Side-chain replacements in a minibinder against a Caldithrix response regulator

The target is a response regulator from Caldithrix sp., or possibly one domain of it.

Target sequence: MSTHKVLIVEDDDAFLPLIKLALRDFDFDIDVANGGNSALGKISENEYELVISDYRLPEVHGLDILKAAKQRNQECKAVLITAANADMLNTELENINLLGFIQKPLSPMELRRLVSIAF

Starting binder sequence: NPPSANLTPEEREEKERELRELREFKRDVMELYRKEGPKSPRMRERLGEALRKAKREMAEVAALL

Computed backbone of the complex, before any changes:
């Protein structure tokens, strides 16, 4: 069976390696976008099965990235990275196929658990 | 029943696997911390937070075993 295609959207150069380390045992084909516009560009050219995105990005809100990914692939699942619990109360998130939130600092157990649910 | 007796064999194997995965993750983050931490206070802070988080999760999993 083929490798799963995943997009990680994270502009923090210290956090991205932590995500990759937490997921190193998964057989993923990972694309990385370090900003919202870069992420939208990759989504316009690719279908992703999972998007792991920072909730707040300077150019584009993480929600808009997830909506674009879902329009491209209706089965696309999502994980959002957030600094605060307040982001989890956003009602717009109820319209997304969201597996869950990951708070900073990274919980490798929680990230791996959510990702395992996707597949 | 004692806390350890509340896990099925399958649940215990899963928790033991999780603990091994956390240990490996912590080891790898510690290596990255040693390599990159001196170069940047921001990097040192982020990786240190990740190490402390991993340690807490290891303790929580170990308590279930």
């Amino acid at each position: 069976m083929s490798t799963h295609k995943v997009l990680i959207v994270e502009d923090d150069d210290a956090f991205l390696p932590l995500i990759k380390l937490a997921l190193r045992d998964f057989d993923f084909d990972i694309d990385v976008a370090n900003g919202g516009n870069s992420a939208l560009g990759k989504i316009s050219e690719n279908e992703y099965e999972l998007v792991i995105s920072d909730y707040r990005l300077p150019e584009v809100h993480g929600l808009d990235i997830l909506k674009a990914a879902k329009q491209r692939n209706q089965e696309c699942k999502a994980v959002l990275i957030t600094a605060a619990n307040a982001d989890m109360l956003n009602t717009e998130l109820e319209n997304i196929n969201l597996l869950g939130f990951i708070q900073k600092p990274l919980s490798p157990m929680e990230l791996r658990r959510l990702v395992s649910i996707a597949f | 029943n004692p806390p350890s007796a509340n896990l099925t064999p399958e649940e215990r194997e899963e928790k033991e696997r999780e603990l091994r995965e956390l240990r490996e993750f912590k080891r790898d983050v510690m290596e990255l911390y040693r390599k990159e931490g001196p170069k940047s206070p921001r990097m040192r802070e982020r990786l240190g937070e990740a190490l402390r988080k991993a340690k807490r999760e290891m303790a929580e999993v170990a308590a279930l075993l």

All structures and binding changes described here are computational predictions, not experimental observations.

1. The first variant combines D28F in the binder's first helix with M43K, K53T and E57Y in its second. D28 touches target L21 and pairs with R24, M43 contacts A14, K53 contacts S107, and E57 hydrogen-bonds to S107 and the M109 backbone. If these replacements were made, binding would probably be severely compromised. No reliable bound arrangement emerges, and the blame cannot be assigned to any one replacement. The starting design remains the incumbent.

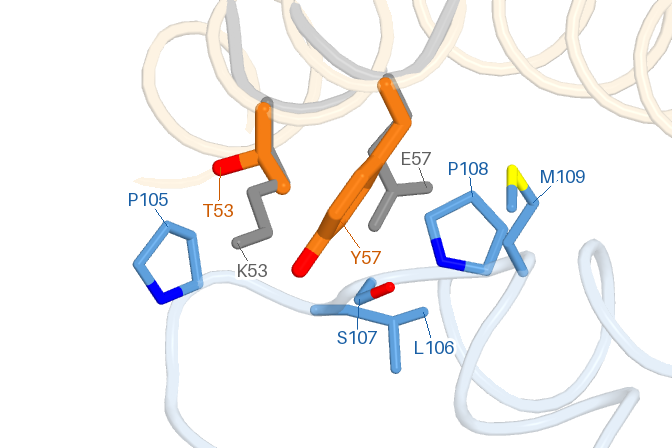
E57Y and K53T, overlaid on the starting pose near target P105 to M109, with old side chains gray, new ones orange and target residues blue. The close-ups each come from a single predicted structure, whose polar contacts are dashed; the text counts only contacts that most of the models share.

2. V29F enlarges a first-helix valine that rests against target L18. It may render the binder less potent than the incumbent. F29 reaches both L18 and L21, but binder D28 loses L21 and binder E21 loses its salt bridge to target R112. The ring probably shifts the helix at its neighbors' expense, and it is not kept.

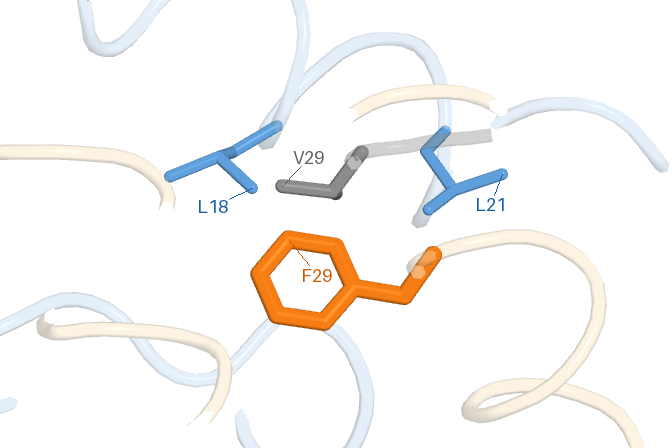
V29F with target L18 and L21.

3. E18Q, V29L, R42K and K53F replace residues that contact target M109, L18, D12 and S107, respectively. The predicted interaction with the target suffers. Q18 has no consistent partner, L29 moves to L21, K42 keeps the D12 salt bridge and F53 moves to P105. A larger residue at 29 again accompanies a loss, though its share is unknown. The incumbent stands.

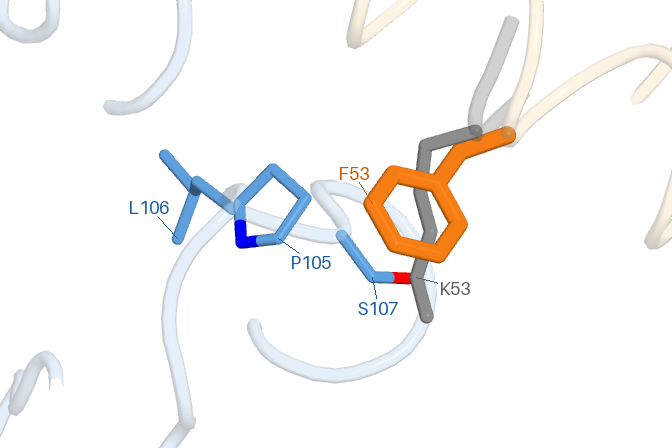
K53F with target P105, L106 and S107.

4. A50K lengthens a second-helix alanine that faces target L18. Our model suggests that it greatly hinders recognition of the target. The complex can no longer be placed with confidence, probably because a long, charged side chain does not fit a close, nonpolar contact. A50 stays.

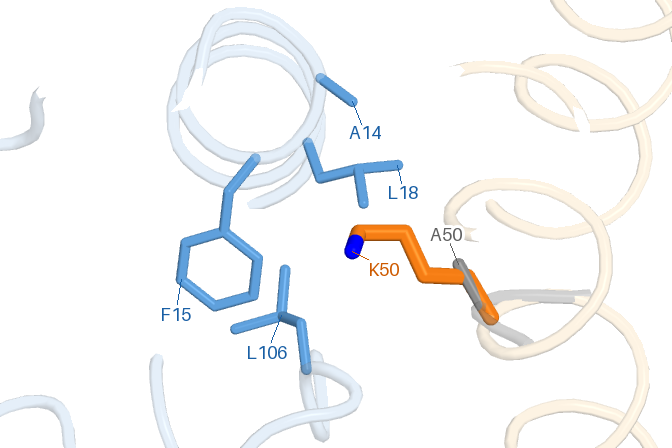
A50K, overlaid on the starting pose near target A14, F15, L18 and L106.

5. L47F changes another second-helix residue that touches target L18. If it were made, binding would probably be improved. F47 keeps that contact, and binder L32 now reaches target L21. The broader ring may fill the space beside L18 more fully. This variant becomes the incumbent.

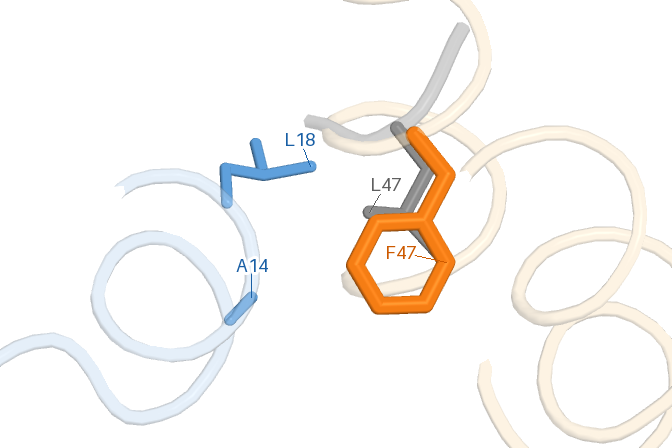
L47F with target A14 and L18.

6. R42K alters a second-helix arginine that now forms salt bridges with target loop residues D12 and D13. It may leave the binder about as potent as the incumbent. K42 pairs with D12 and touches A14, so either cation appears to suit this acidic loop. The incumbent is unchanged.

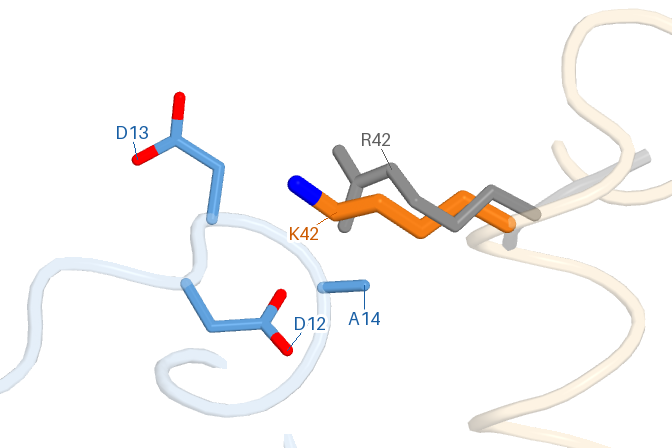
R42K with target D12, D13 and A14.

7. R46L removes an arginine, one turn along, that pairs with target D12 and touches A14. The computed interaction is essentially unaffected. L46 gives up the salt bridge and lies against A14 and F15, and this nonpolar contact may offset the loss. R46 is retained.

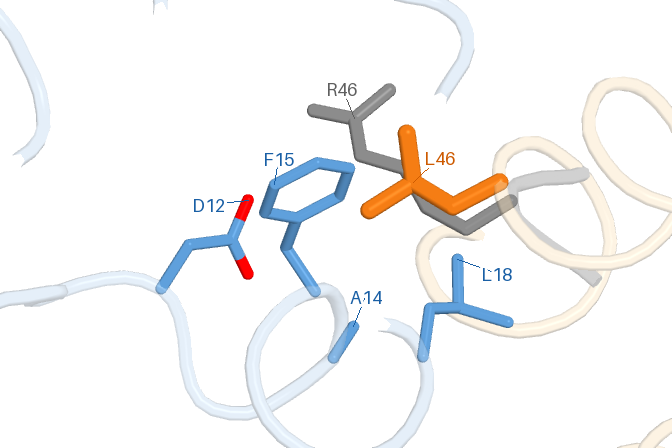
R46L with target D12, A14, F15 and L18.

8. K53P replaces the second-helix lysine that lies against target S107. Our model suggests that it strongly hinders recognition. P53 contacts P105 instead. Proline lacks the amide hydrogen needed for helical hydrogen bonding, so it probably distorts the helix facing this target loop. The variant is set aside.

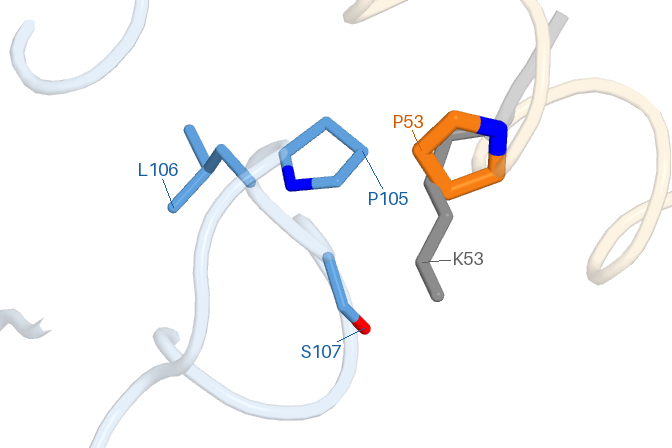
K53P with target P105, L106 and S107.

9. L22Y, F25W, A50L and E57K are made together. L22 touches target P108 and M109, F25 touches L21, A22 and P108, A50 faces L18, and E57 hydrogen-bonds to S107 and M109. With these replacements, binding would probably be badly compromised. W25 spreads to M109 and R112 and L50 reaches P108, while Y22 loses P108 and K57 has no lasting partner. Three enlarged side chains may crowd the interface, but their effects cannot be separated from the charge reversal at 57. None is kept.

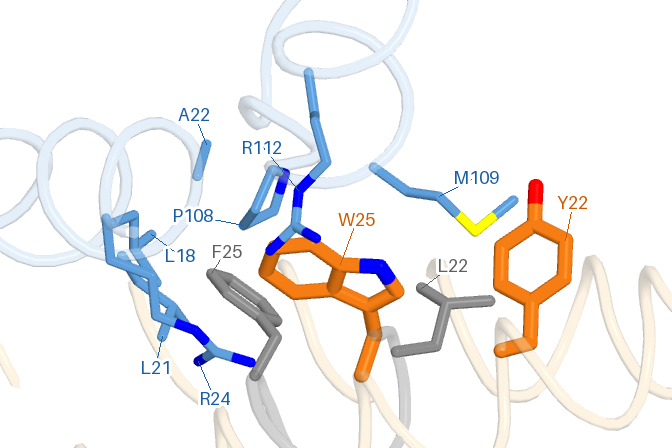
F25W and L22Y with target L21, A22, P108, M109, R112 and nearby residues.

10. E21F replaces a first-helix glutamate that pairs with target R112 but also sits near the acidic D25. It may render the binder more potent than the incumbent. F21 lies against A22, M109 and R112, and binder F47 gains contact with A14. Covering this largely nonpolar patch and relieving the repulsion from D25 probably outweigh the lost salt bridge. This variant becomes the incumbent.

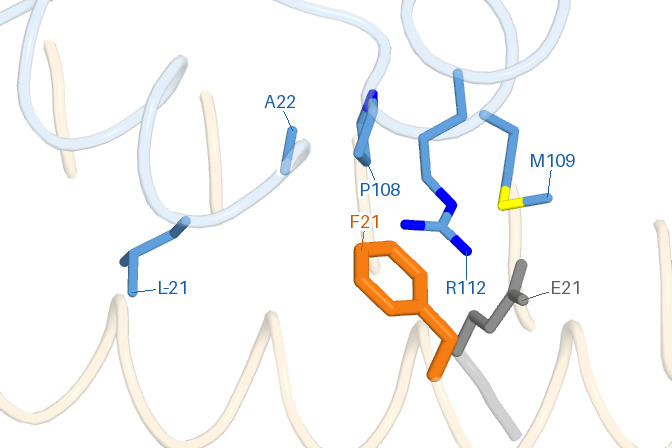
E21F with target L21, A22, P108, M109 and R112.

11. E24L removes a first-helix glutamate that now forms a salt bridge with target R24. The modelled interaction is largely unaffected. L24 only grazes R24, which suggests that the ion pair contributes little. The incumbent stands.

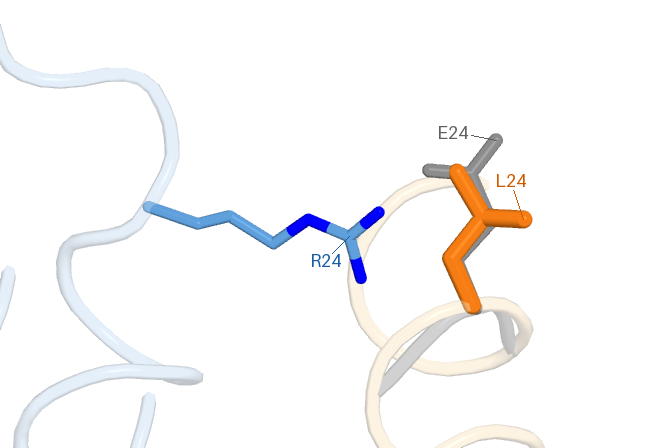
E24L with target R24.

12. E24K reverses the charge of the same partner of target R24. Our model suggests that it does not appreciably affect recognition. K24 puts a positive charge near the arginine without evident cost, perhaps because water screens the two flexible side chains. E24 stays.

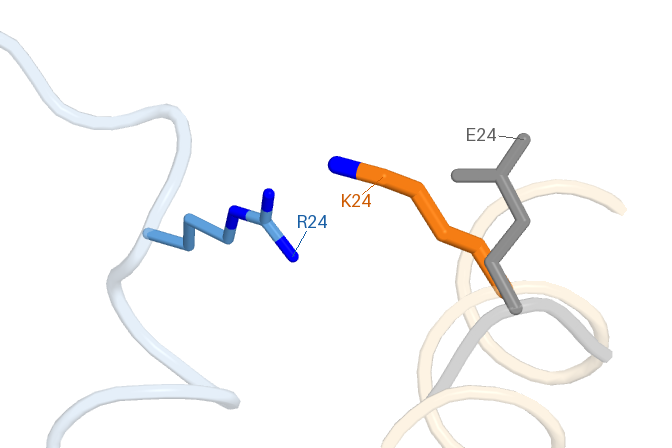
E24K with target R24.

13. The next variant combines F25Y, E36Y, R42K and K53M. F25 touches target L21, A22 and P108, E36 has no regular target contact, R42 pairs with D12 and D13, and K53 touches S107. If these replacements were made, binding would probably be improved. Y25 and K42 keep their predecessors' partners, and Y36 remains out of contact. M53 extends along P105, L106 and S107, and binder E57 gains P108. A flexible, nonpolar methionine on this loop is a plausible source of the gain, but it is not tested alone. All four pass into the new incumbent.

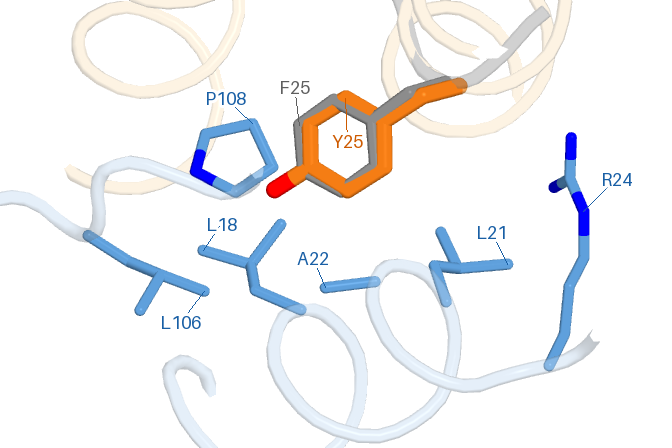
F25Y with target L21, A22, P108 and nearby residues.

14. F21Y, E24Q, Y25H and L32V all fall in the first helix. F21 covers target A22, M109 and R112, E24 pairs with R24, Y25 touches L21, A22 and P108, and L32 brushes P17 and L21. Together they may render the binder far less potent than the incumbent. The model finds no dependable binding position. More polar rings at 21 and 25 could suit the nonpolar patch poorly, although no replacement is isolated. The incumbent stands.

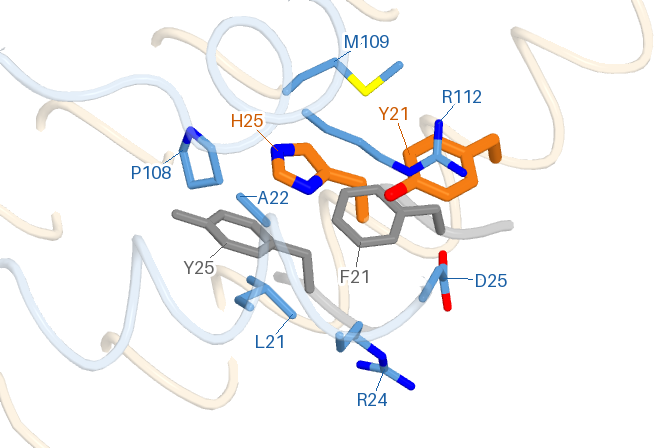
F21Y and Y25H with target L21, A22, P108, M109, R112 and nearby residues.

15. E57L replaces the second-helix glutamate that lies along target S107, P108 and M109 and hydrogen-bonds to S107 and the M109 backbone. The predicted interaction is essentially unaffected. L57 touches only P108. The hydrogen bonds may do little more than repay the cost of drawing a carboxylate out of water. E57 is retained.

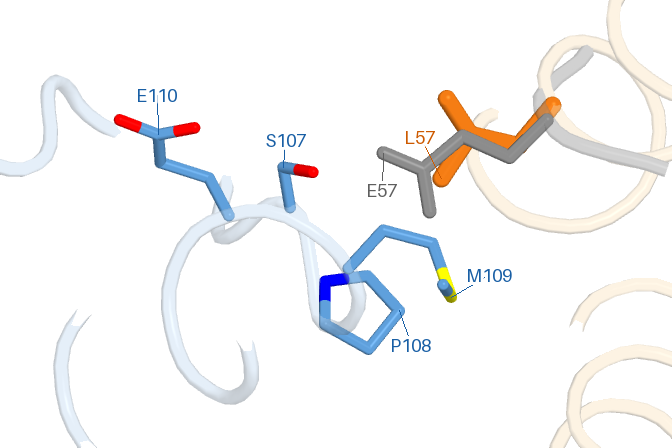
E57L with target S107, P108, M109 and E110.

16. E49M changes a second-helix glutamate that makes only slight contact with target P105. Our model suggests that it leaves recognition about the same. M49 settles against P105 and binder R46 reaches F15, but binder M53 loses L106, so the changes may cancel. It is not carried forward.

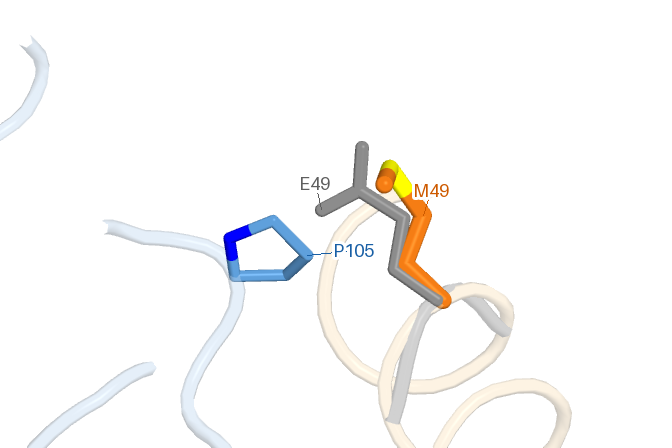
E49M with target P105.

17. E24D shortens the glutamate paired with target R24. If it were made, binding would probably be almost untouched. D24 scarcely reaches the arginine, again suggesting that this salt bridge is dispensable. The incumbent is unchanged.

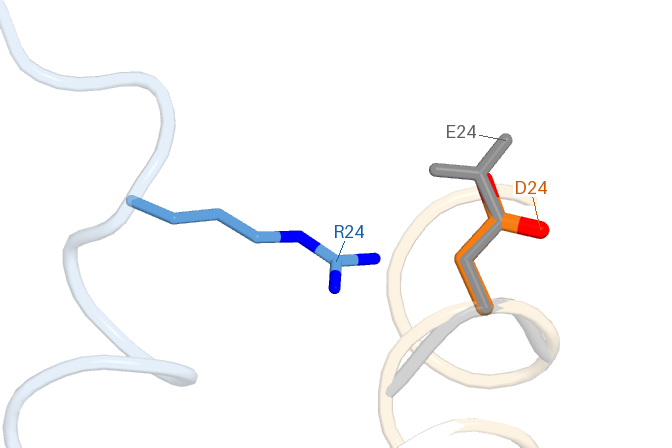
E24D with target R24.

18. Y25F removes the hydroxyl from the binder ring that touches target L21, A22 and P108. It may leave the binder about as potent as the incumbent. F25 keeps the same partners, so the hydroxyl appears unimportant and F25Y is unlikely to explain the gain in variant 13. Y25 stays.

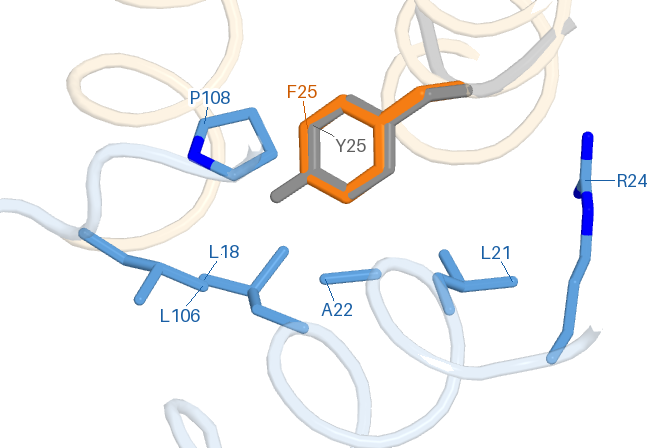
Y25F with target L21, A22, P108 and nearby residues.

The best design overall is variant 13, which carries E21F, F25Y, E36Y, R42K, L47F and K53M. It is predicted to bind far better than the starting design, with a confidently modelled interface.

Final binder sequence: NPPSANLTPEEREEKERELRFLREYKRDVMELYRKYGPKSPKMRERFGEALRMAKREMAEVAALL

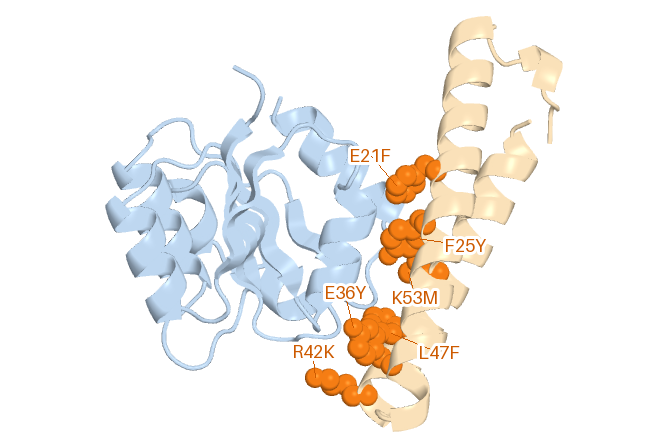
The final complex, with the target pale blue, the binder pale orange and side chains that differ from the start as orange spheres.

The predictions favor a binder that covers the target's nonpolar surface at L18, L21, A22, P108 and M109 with side chains of well-matched size. Phenylalanine at binder positions 21 and 47 gives the two gains traceable to single replacements. Position 25 takes phenylalanine or tyrosine equally well. Beside target L18, the small binder residues V29 and A50 fare better than any larger alternative tried, although the leucines at these positions appear only in combinations. Methionine at 53 is a likely but unproven asset against the target's P105 to S107 loop.

The polar contacts appear more forgiving. Binder position 42 accepts lysine or arginine opposite target D12 and D13, while 46 and 57 each tolerate leucine and 24 accepts acidic, basic or nonpolar residues. The predictions argue against a large ring at 29, lysine at 50 and proline at 53. They also caution against enlarging several central side chains at once, or making the rings at 21 and 25 more polar together.